# A minibinder against a bacterial CheX-like domain

A glutamate stands out at this site, a negative charge on a helical face that also offers phenylalanines, isoleucines and a methionine. It belongs to the target, a bacterial chemotaxis phosphatase CheX-like domain-containing protein.

Target sequence: MSNYDRYSKYLVRSVNHIFKQFLDDATIEEVYETQAREKDPLVVVEIHGTLKGEIIINLPKRTLDRITMKFINSNDAKTIRKYHGDVAGELANMITGTFANQMQYLEHTIRLTAPEFNDDPISVKALYENINLSFSSKYGGFDVDFYFREMQ

Starting binder, 74 residues: MTKKEKIEKLLKEAEEELKELRELKKKGGGDEEYRSQLPNSPRIIKSDNGPIILEIHIRTVEFLRDNLKEILKQ

Modelled complex:
């Protein structure tokens, strides 16, 4: 198994673990089709160290709304909007933190930046190796993109 | 440092962070800036709804602490 196959496997495992254990979603599954569009909300976490790059979680607004409702236990639209960025950030902390803990056990020394929530995301993604994952959940679909480069 | 020692250090750091977060919660915090000492979870907690976000962040760190414990069992 190649290192990037291993990274993909652990990233999928991290997403599944969060959705099953934290979000009570046994239906979480990887899907073939891209779920988010260019203008959909996203959260970015940068990776530094022996592995360099970024993980991007692309959260269609409907999916983010439903996840926010679950996190804060509220269906009030004004309250949901107020917490969107913070909840997206905590979701990213859980997914990328779980992934990073596993990477530190294997052979990497890495650190993560604070999650950055962005409603207007355009980035240049072609310069790194990439893993592009798409998921279906009971909250809706979303994508996880991992752009990376192994450092010497 | 061995693989096991790296995870044990992260686990100790997570336990220390939880202690700090729980003390902040006791003081009614959540509108205060907080900087994580965990390499994998730097976050500033600053919000009008700070108690709610602080509680979610505590759950996040608890989840990551438990993840580290599971890794040590491998």
């Amino acid at each position: 198994m190649s290192n990037y196959d291993r990274y993909s496997k652990y990233l999928v495992r991290s997403v599944n673990h969060i959705f099953k254990q934290f979000l009570d979603d046994a239906t979480i599954e990887e899907v073939y089709e891209t779920q988010a569009r260019e203008k959909d909300p996203l959260v970015v976490v940068e990776i530094h160290g022996t592995l360099k790059g970024e993980i991007i979680i692309n959260l269609p607004k409907r999916t983010l709304d439903r996840i926010t409702m679950k996190f804060i236990n509220s269906n009030d639209a004004k309250t949901i909007r107020k917490y969107h960025g913070d909840v997206a950030g905590e979701l990213a902390n859980m997914i990328t933190g779980t992934f990073a803990n596993q990477m530190q056990y294997l052979e990497h020394t890495i650190r993560l930046t604070a999650p950055e929530f962005n409603d207007d995301p355009i980035s240049v993604k072609a310069l790194y190796e990439n893993i592009n994952l798409s998921f279906s959940s009971k909250y809706g679909g979303f994508d996880v993109d991992f752009y990376f480069r192994e450092m010497q | 440092m061995t693989k096991k020692e790296k995870i044990e250090k992260l686990l100790k750091e997570a336990e220390e962070e939880l202690k700090e977060l729980r003390e902040l919660k006791k003081k009614g915090g959540g509108d205060e800036e907080y900087r994580s000492q965990l390499p994998n979870s730097p976050r500033i907690i600053k919000s009008d709804n700070g108690p709610i976000i602080l509680e979610i962040h505590i759950r996040t760190v608890e989840f990551l602490r438990d993840n580290l414990k599971e890794i040590l069992k491998q």

All structures and outcomes here are computer predictions, and nothing has been measured in a laboratory.

The binder meets the target with a first helix, a long loop and a second helix. Each variant is made from the best design so far, the incumbent, and ranked against it.

## The rim near the target's Asn101 and Tyr105

Q: What happens with methionine in place of Asn40, in the binder's loop, and aspartate in place of Ile56, in its second helix?

A: The variant ranks far lower and cannot be placed reliably on the target. Asn40 had lain against the target's Ala100 and hydrogen-bonded to Gln104, while Ile56 had rested on its Phe71 and Glu90. Aspartate plausibly suits neither an aromatic ring nor another acid, but either edit could be responsible.

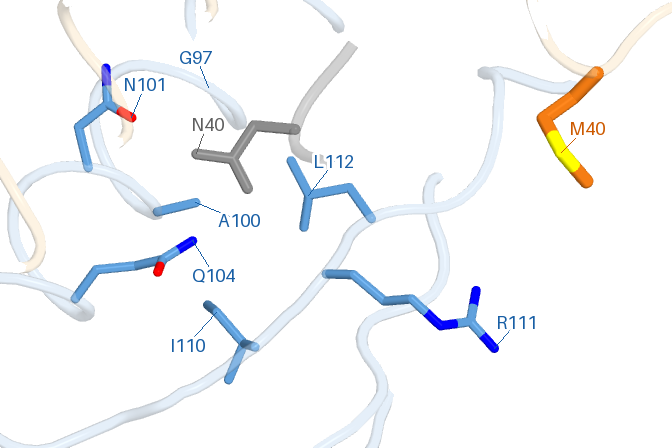
Methionine in place of Asn40, laid onto the earlier pose near Ala100 and Gln104, with the old side chain gray, the new one orange and target residues blue. Throughout, dashed lines are the polar contacts of just the one model drawn; only those that persist from model to model count as bonds in the text.

Q: What about proline in place of Lys3, at the start of the first helix?

A: It ranks higher and becomes the incumbent. Both residues lie against the target's Tyr105, so the contacts leave the gain unexplained. Proline is often tolerated in a helix's first turn, and its ring may suit the tyrosine.

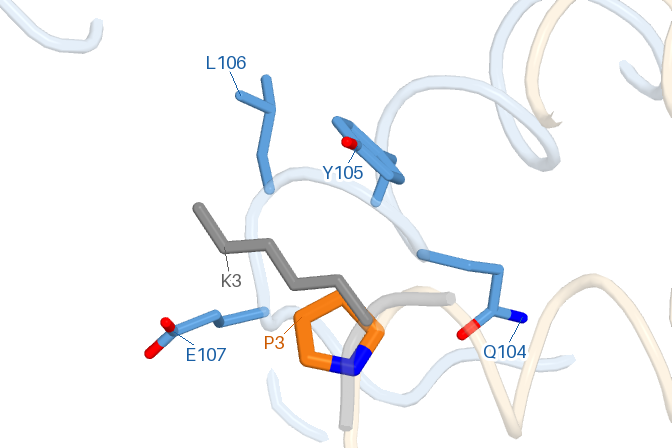
Proline in place of Lys3, beside the target's Tyr105.

Q: How does the second helix take tyrosine in place of Asn67 and asparagine in place of Leu68?

A: This pair ranks lower. Tyr67 reaches the target's His17 but gives up the hydrogen bond to Asn101. Position 68 trades packing on that same asparagine for a hydrogen bond, and the binder's Ile71 loses touch with it. The original division of polar and nonpolar roles may fit better.

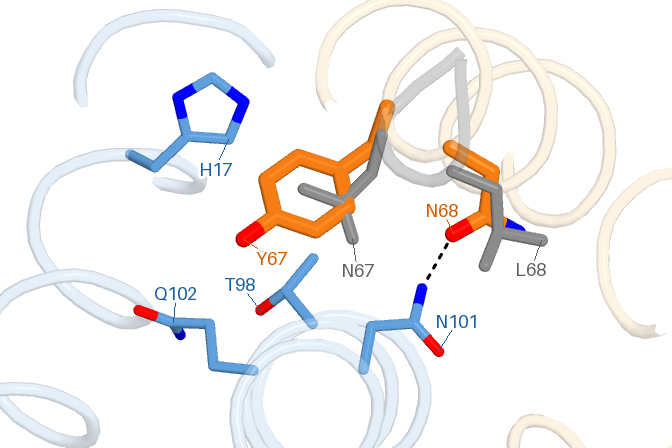
Tyrosine in place of Asn67 and asparagine in place of Leu68, near the target's His17, Thr98 and Asn101.

Q: And glutamate in place of Pro3, with tyrosine in place of Leu64 in the second helix?

A: The result ranks lower. Glu3 still meets the target's Tyr105 but brings a like charge near Glu107. Leu64 had covered the target's Gly97, whereas the tyrosine only grazes Asn101, and the binder's Asn67 loses its bond there. Repulsion, poor fit or both could be at work.

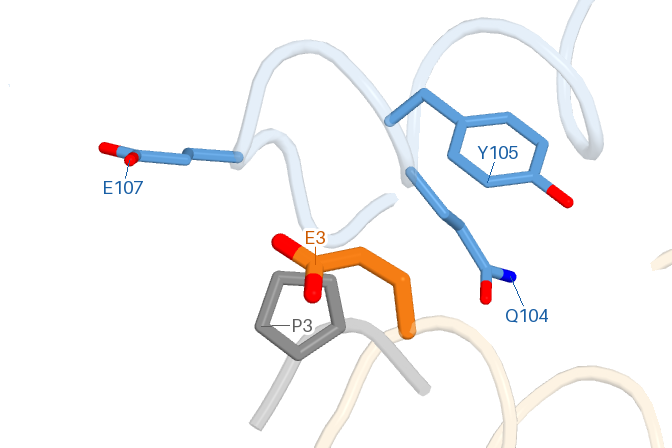
Glutamate in place of Pro3, near the target's Tyr105 and Glu107.

Q: Where does tyrosine in place of Ile71, late in the second helix, leave the design?

A: It ranks lower. The tyrosine keeps contact with the target's Asn101, Gln102 and Tyr105, and adds a backbone hydrogen bond to the last. However, the binder's Lys6, Pro42 and Arg43 each lose a contact, suggesting that the larger ring shifts how the binder sits.

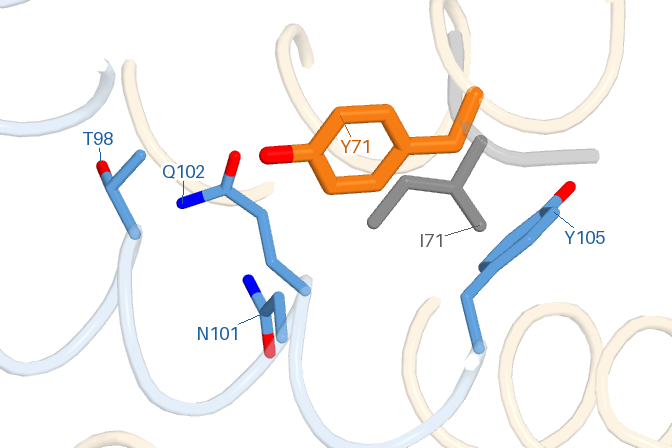
Tyrosine in place of Ile71, among the target's Asn101, Gln102 and Tyr105.

Q: What follows from leucine in place of Lys6, in the first helix, and glutamate in place of Ser41, in the loop?

A: Together they rank lower. Leucine leans on the target's Gln104 but cannot replace lysine's hydrogen bonds to Thr109 and the His108 backbone. Position 41 goes from brushing the target's Asn93 to brushing Leu112, and the binder's Pro39 loses its backbone bond to that leucine. The lost hydrogen bonds are a likely cost.

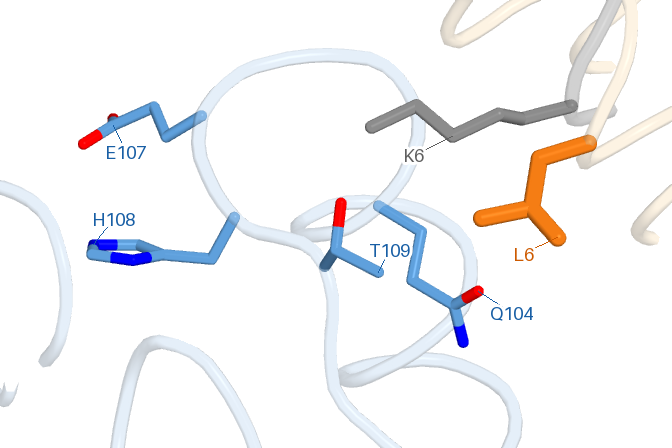
Leucine in place of Lys6, near the target's Gln104, His108 and Thr109.

Q: How does the first helix respond to phenylalanine in place of Leu10?

A: The variant ranks about level, and the incumbent stays. Either side chain rests on the target's Gln104, so the ring seems to be accommodated without adding anything.

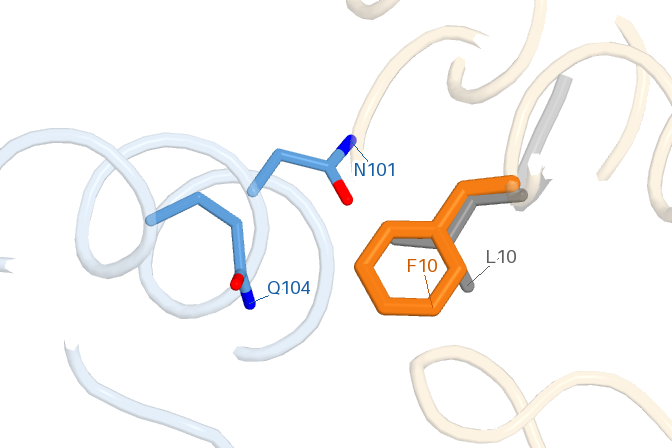
Phenylalanine in place of Leu10, beside the target's Gln104.

## Around the target's Glu90 and Phe22

Q: What comes of threonine in place of Asn40, with valine in place of His57 in the second helix?

A: The pair ranks higher, and both edits carry forward. Threonine keeps the incumbent's hydrogen bond to the target's Asn101 and adds packing on Ala100, as suits a side chain with both a hydroxyl and a methyl. Valine gives up histidine's hydrogen bond to the target's Glu90 but still lies against it, now joined by the binder's Thr60. Neither edit can be credited alone.

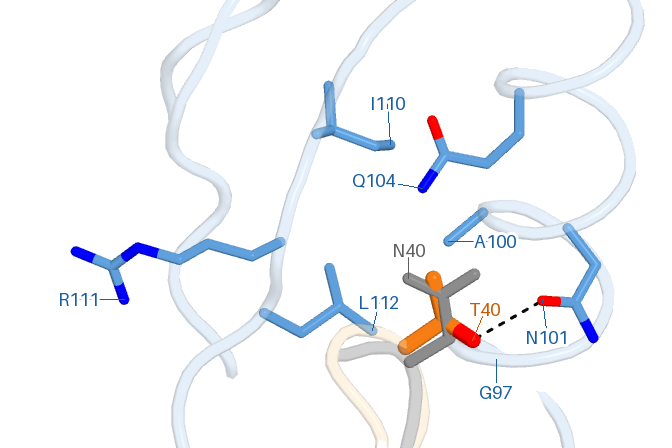
Threonine in place of Asn40, near the target's Ala100 and Asn101.

Q: What of arginine in place of Val57?

A: It ranks lower, although it forms a salt bridge with the target's Glu90. The binder's Arg43 already pairs with that glutamate, so a second long, flexible cation may offer less than a compact neighbour does.

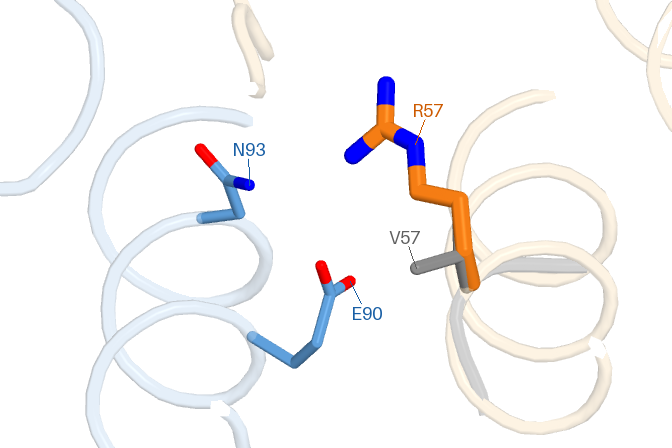
Arginine in place of Val57, near the target's Glu90 and Asn93.

Q: And glutamine in place of Arg43, in the loop?

A: This ranks far lower. Arginine had lain along the target's Glu90 and formed a salt bridge with it, while the shorter, neutral glutamine only skims Glu90 and Asn93. The binder's Thr60 also stops packing on the glutamate. The charge pair appears to be an anchor.

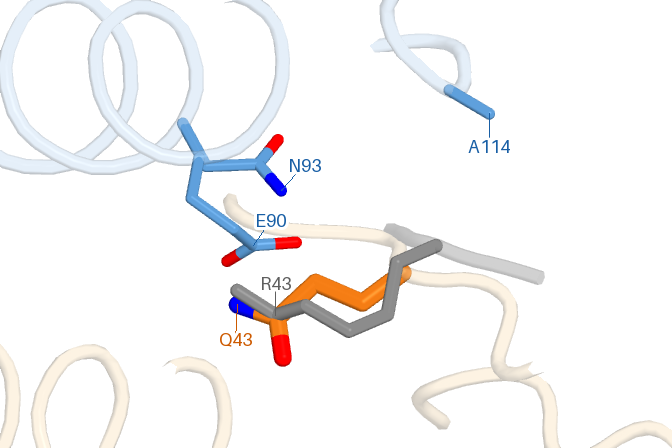
Glutamine in place of Arg43, near the target's Glu90 and Asn93.

Q: How does the second helix fare with valine in place of Arg59?

A: The variant ranks lower. Both residues touch the target's Phe22, so the contacts give no clear reason. Arginine may cover the ring better, and valine is less comfortable in a helix.

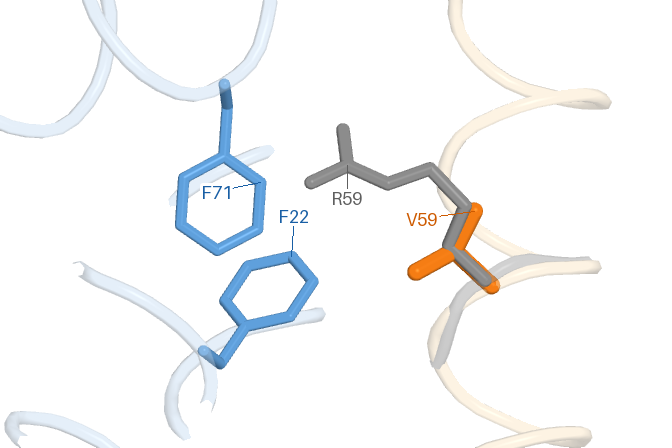
Valine in place of Arg59, near the target's Phe22 and Phe71.

## The binder's loop and second helix

Q: What happens with serine in place of Thr40 and tyrosine in place of Leu64?

A: The combination ranks far lower. Serine keeps the bond to the target's Asn101 but, lacking the methyl, lets go of Ala100. Tyr64 again leaves the target's Gly97, and the binder's Asn67 again loses its bond to Asn101. That repetition casts suspicion on the tyrosine, though it is never tested alone.

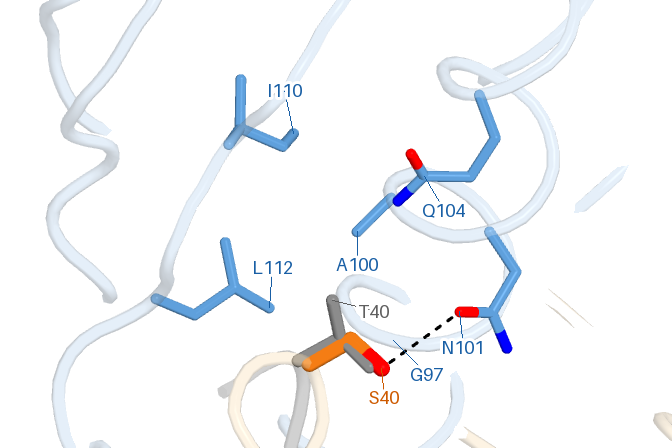
Serine in place of Thr40, near the target's Ala100 and Asn101.

Q: What does leucine in place of Ser41 do?

A: It ranks far lower. Like serine, it hardly meets the target's Asn93, but the neighbouring Pro42 loses its backbone hydrogen bond to that residue. Serine may matter by shaping the loop.

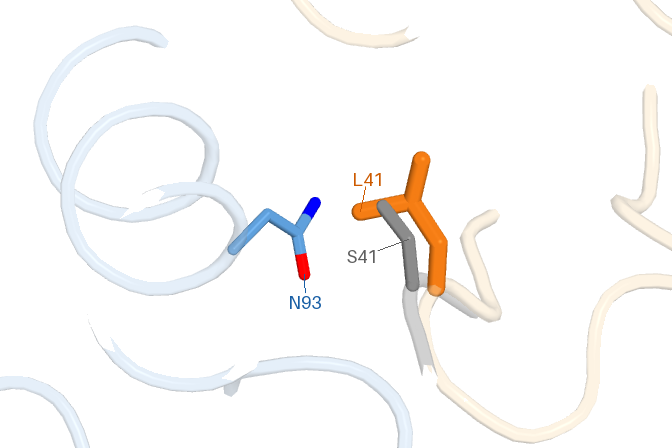
Leucine in place of Ser41, beside the target's Asn93.

Q: What about glutamate in place of Gln37, earlier in the loop?

A: The variant ranks higher and takes over as incumbent. Neither residue makes lasting contact with the target, yet the binder's Ser47 and Asp48 now settle against the target's Lys82, and Ile56 reaches its Ile72. The effect is presumably indirect, perhaps through the loop's shape.

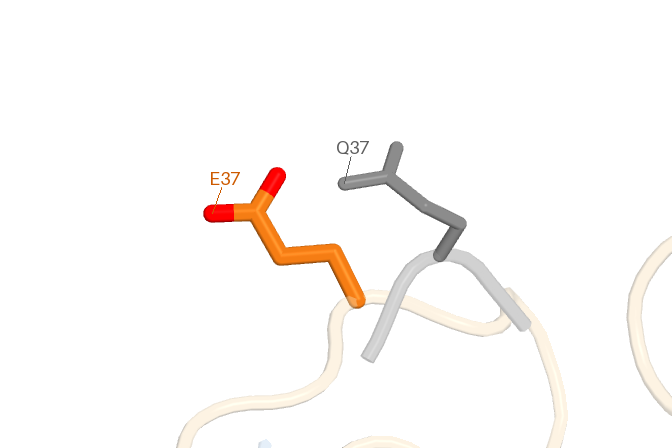
Glutamate in place of Gln37, with no target residue near enough to draw.

Q: How does leucine in place of Ile56 compare?

A: It ranks lower. Leucine keeps the target's Phe71 and Glu90 but exchanges Ile72 for Phe22 and Val87. The binder's loop meanwhile loses its packing on the target's Lys82 and the salt bridge from Lys46 to Glu116. The two side chains are isomers, so shape is the likely difference.

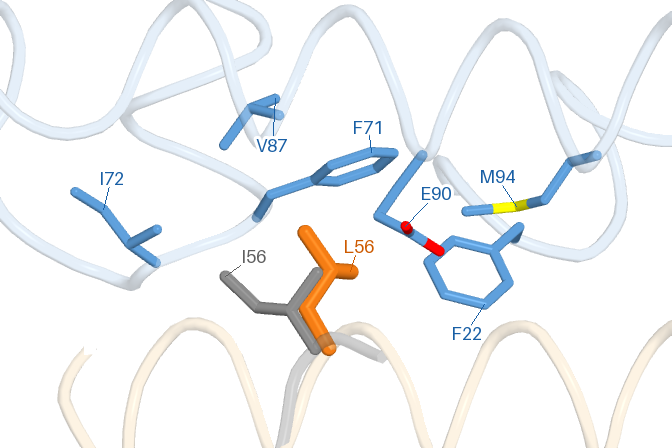
Leucine in place of Ile56, among the target's Phe22, Phe71, Ile72 and Val87.

Q: And valine in place of Ser41, with glutamate in place of Gln74 at the binder's tail?

A: These rank far lower. Valine does press on the target's Asn93, but the binder's Arg43 stops packing on Glu90, and Lys6 loses its bonds to the target's backbone. Glu74 drops glutamine's faint contacts with the target's Gln102 and Tyr105. The result fits a preference for serine at 41, without isolating it.

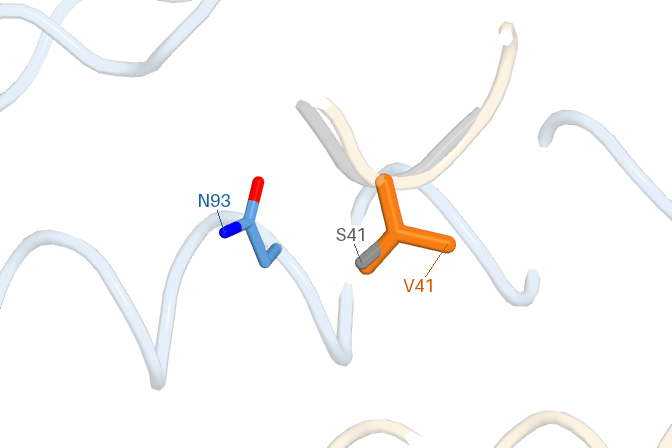
Valine in place of Ser41, beside the target's Asn93.

Q: What results from leucine in place of Lys46, in the loop, and glutamate in place of Arg59?

A: The variant ranks far lower, with no dependable binding arrangement predicted. Lys46 had made a backbone hydrogen bond to the target's Asp86 and a salt bridge to Glu116, and Arg59 had rested on Phe22. Removing two positive charges and adding an acid probably suits this acidic surface poorly.

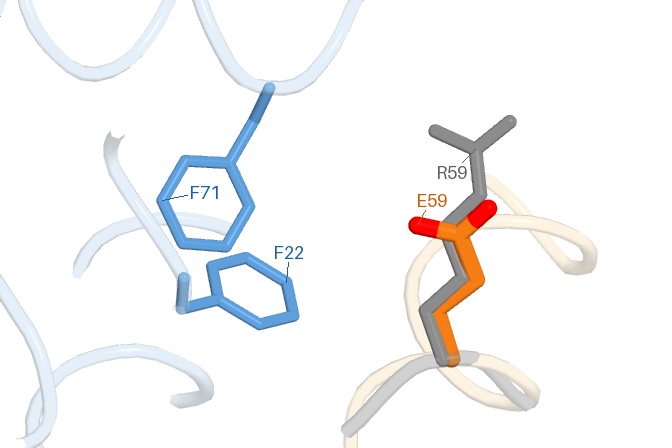
Glutamate in place of Arg59, laid onto the earlier pose near the target's Phe22 and Phe71.

## What the target asks of a binder

The best design carries Pro3, Glu37, Thr40 and Val57. It ranks far higher than the start, and its interface is predicted with confidence.

Final sequence: MTPKEKIEKLLKEAEEELKELRELKKKGGGDEEYRSELPTSPRIIKSDNGPIILEIVIRTVEFLRDNLKEILKQ

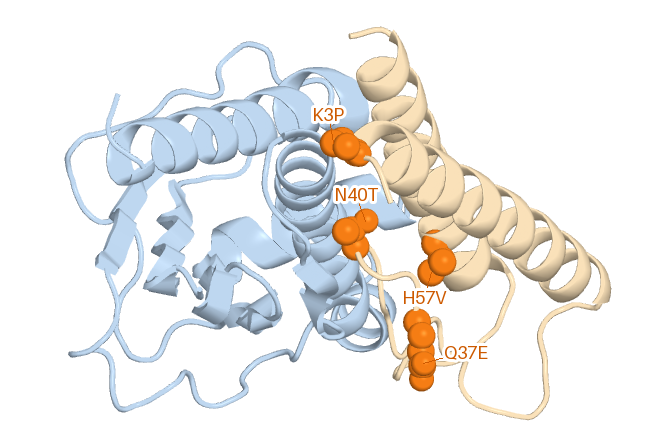
The final complex, with the target pale blue, the binder pale orange and side chains that differ from the start as orange spheres.

The predictions favor a loop with arginine at 43 for the target's Glu90 and a small serine at 41. Threonine at 40 and valine at 57 are favored as a pair, and glutamate at 37 appears to help indirectly. The loop's Lys46 and Asp48 meet opposite charges on the target's Glu116 and Lys82.

On the second helix, they favor isoleucine at 56 and 71 and arginine at 59. Phe63, never edited, covers the target's Ile18, Phe22 and Met94, while Leu64 covers Gly97, and Asn67 and Leu68 share Asn101. On the first helix, Pro3 suits the target's Tyr105, Lys6 supplies hydrogen bonds, and position 10 accepts leucine or phenylalanine.

The predictions argue against larger residues at 41, tyrosine at 71 and arginine at 57. Less certainly, since these edits come in pairs, they discourage tyrosine at 64 or 67 and acids at 3, 56 or 59. A new local contact is no guarantee of a higher rank, especially when contacts elsewhere give way.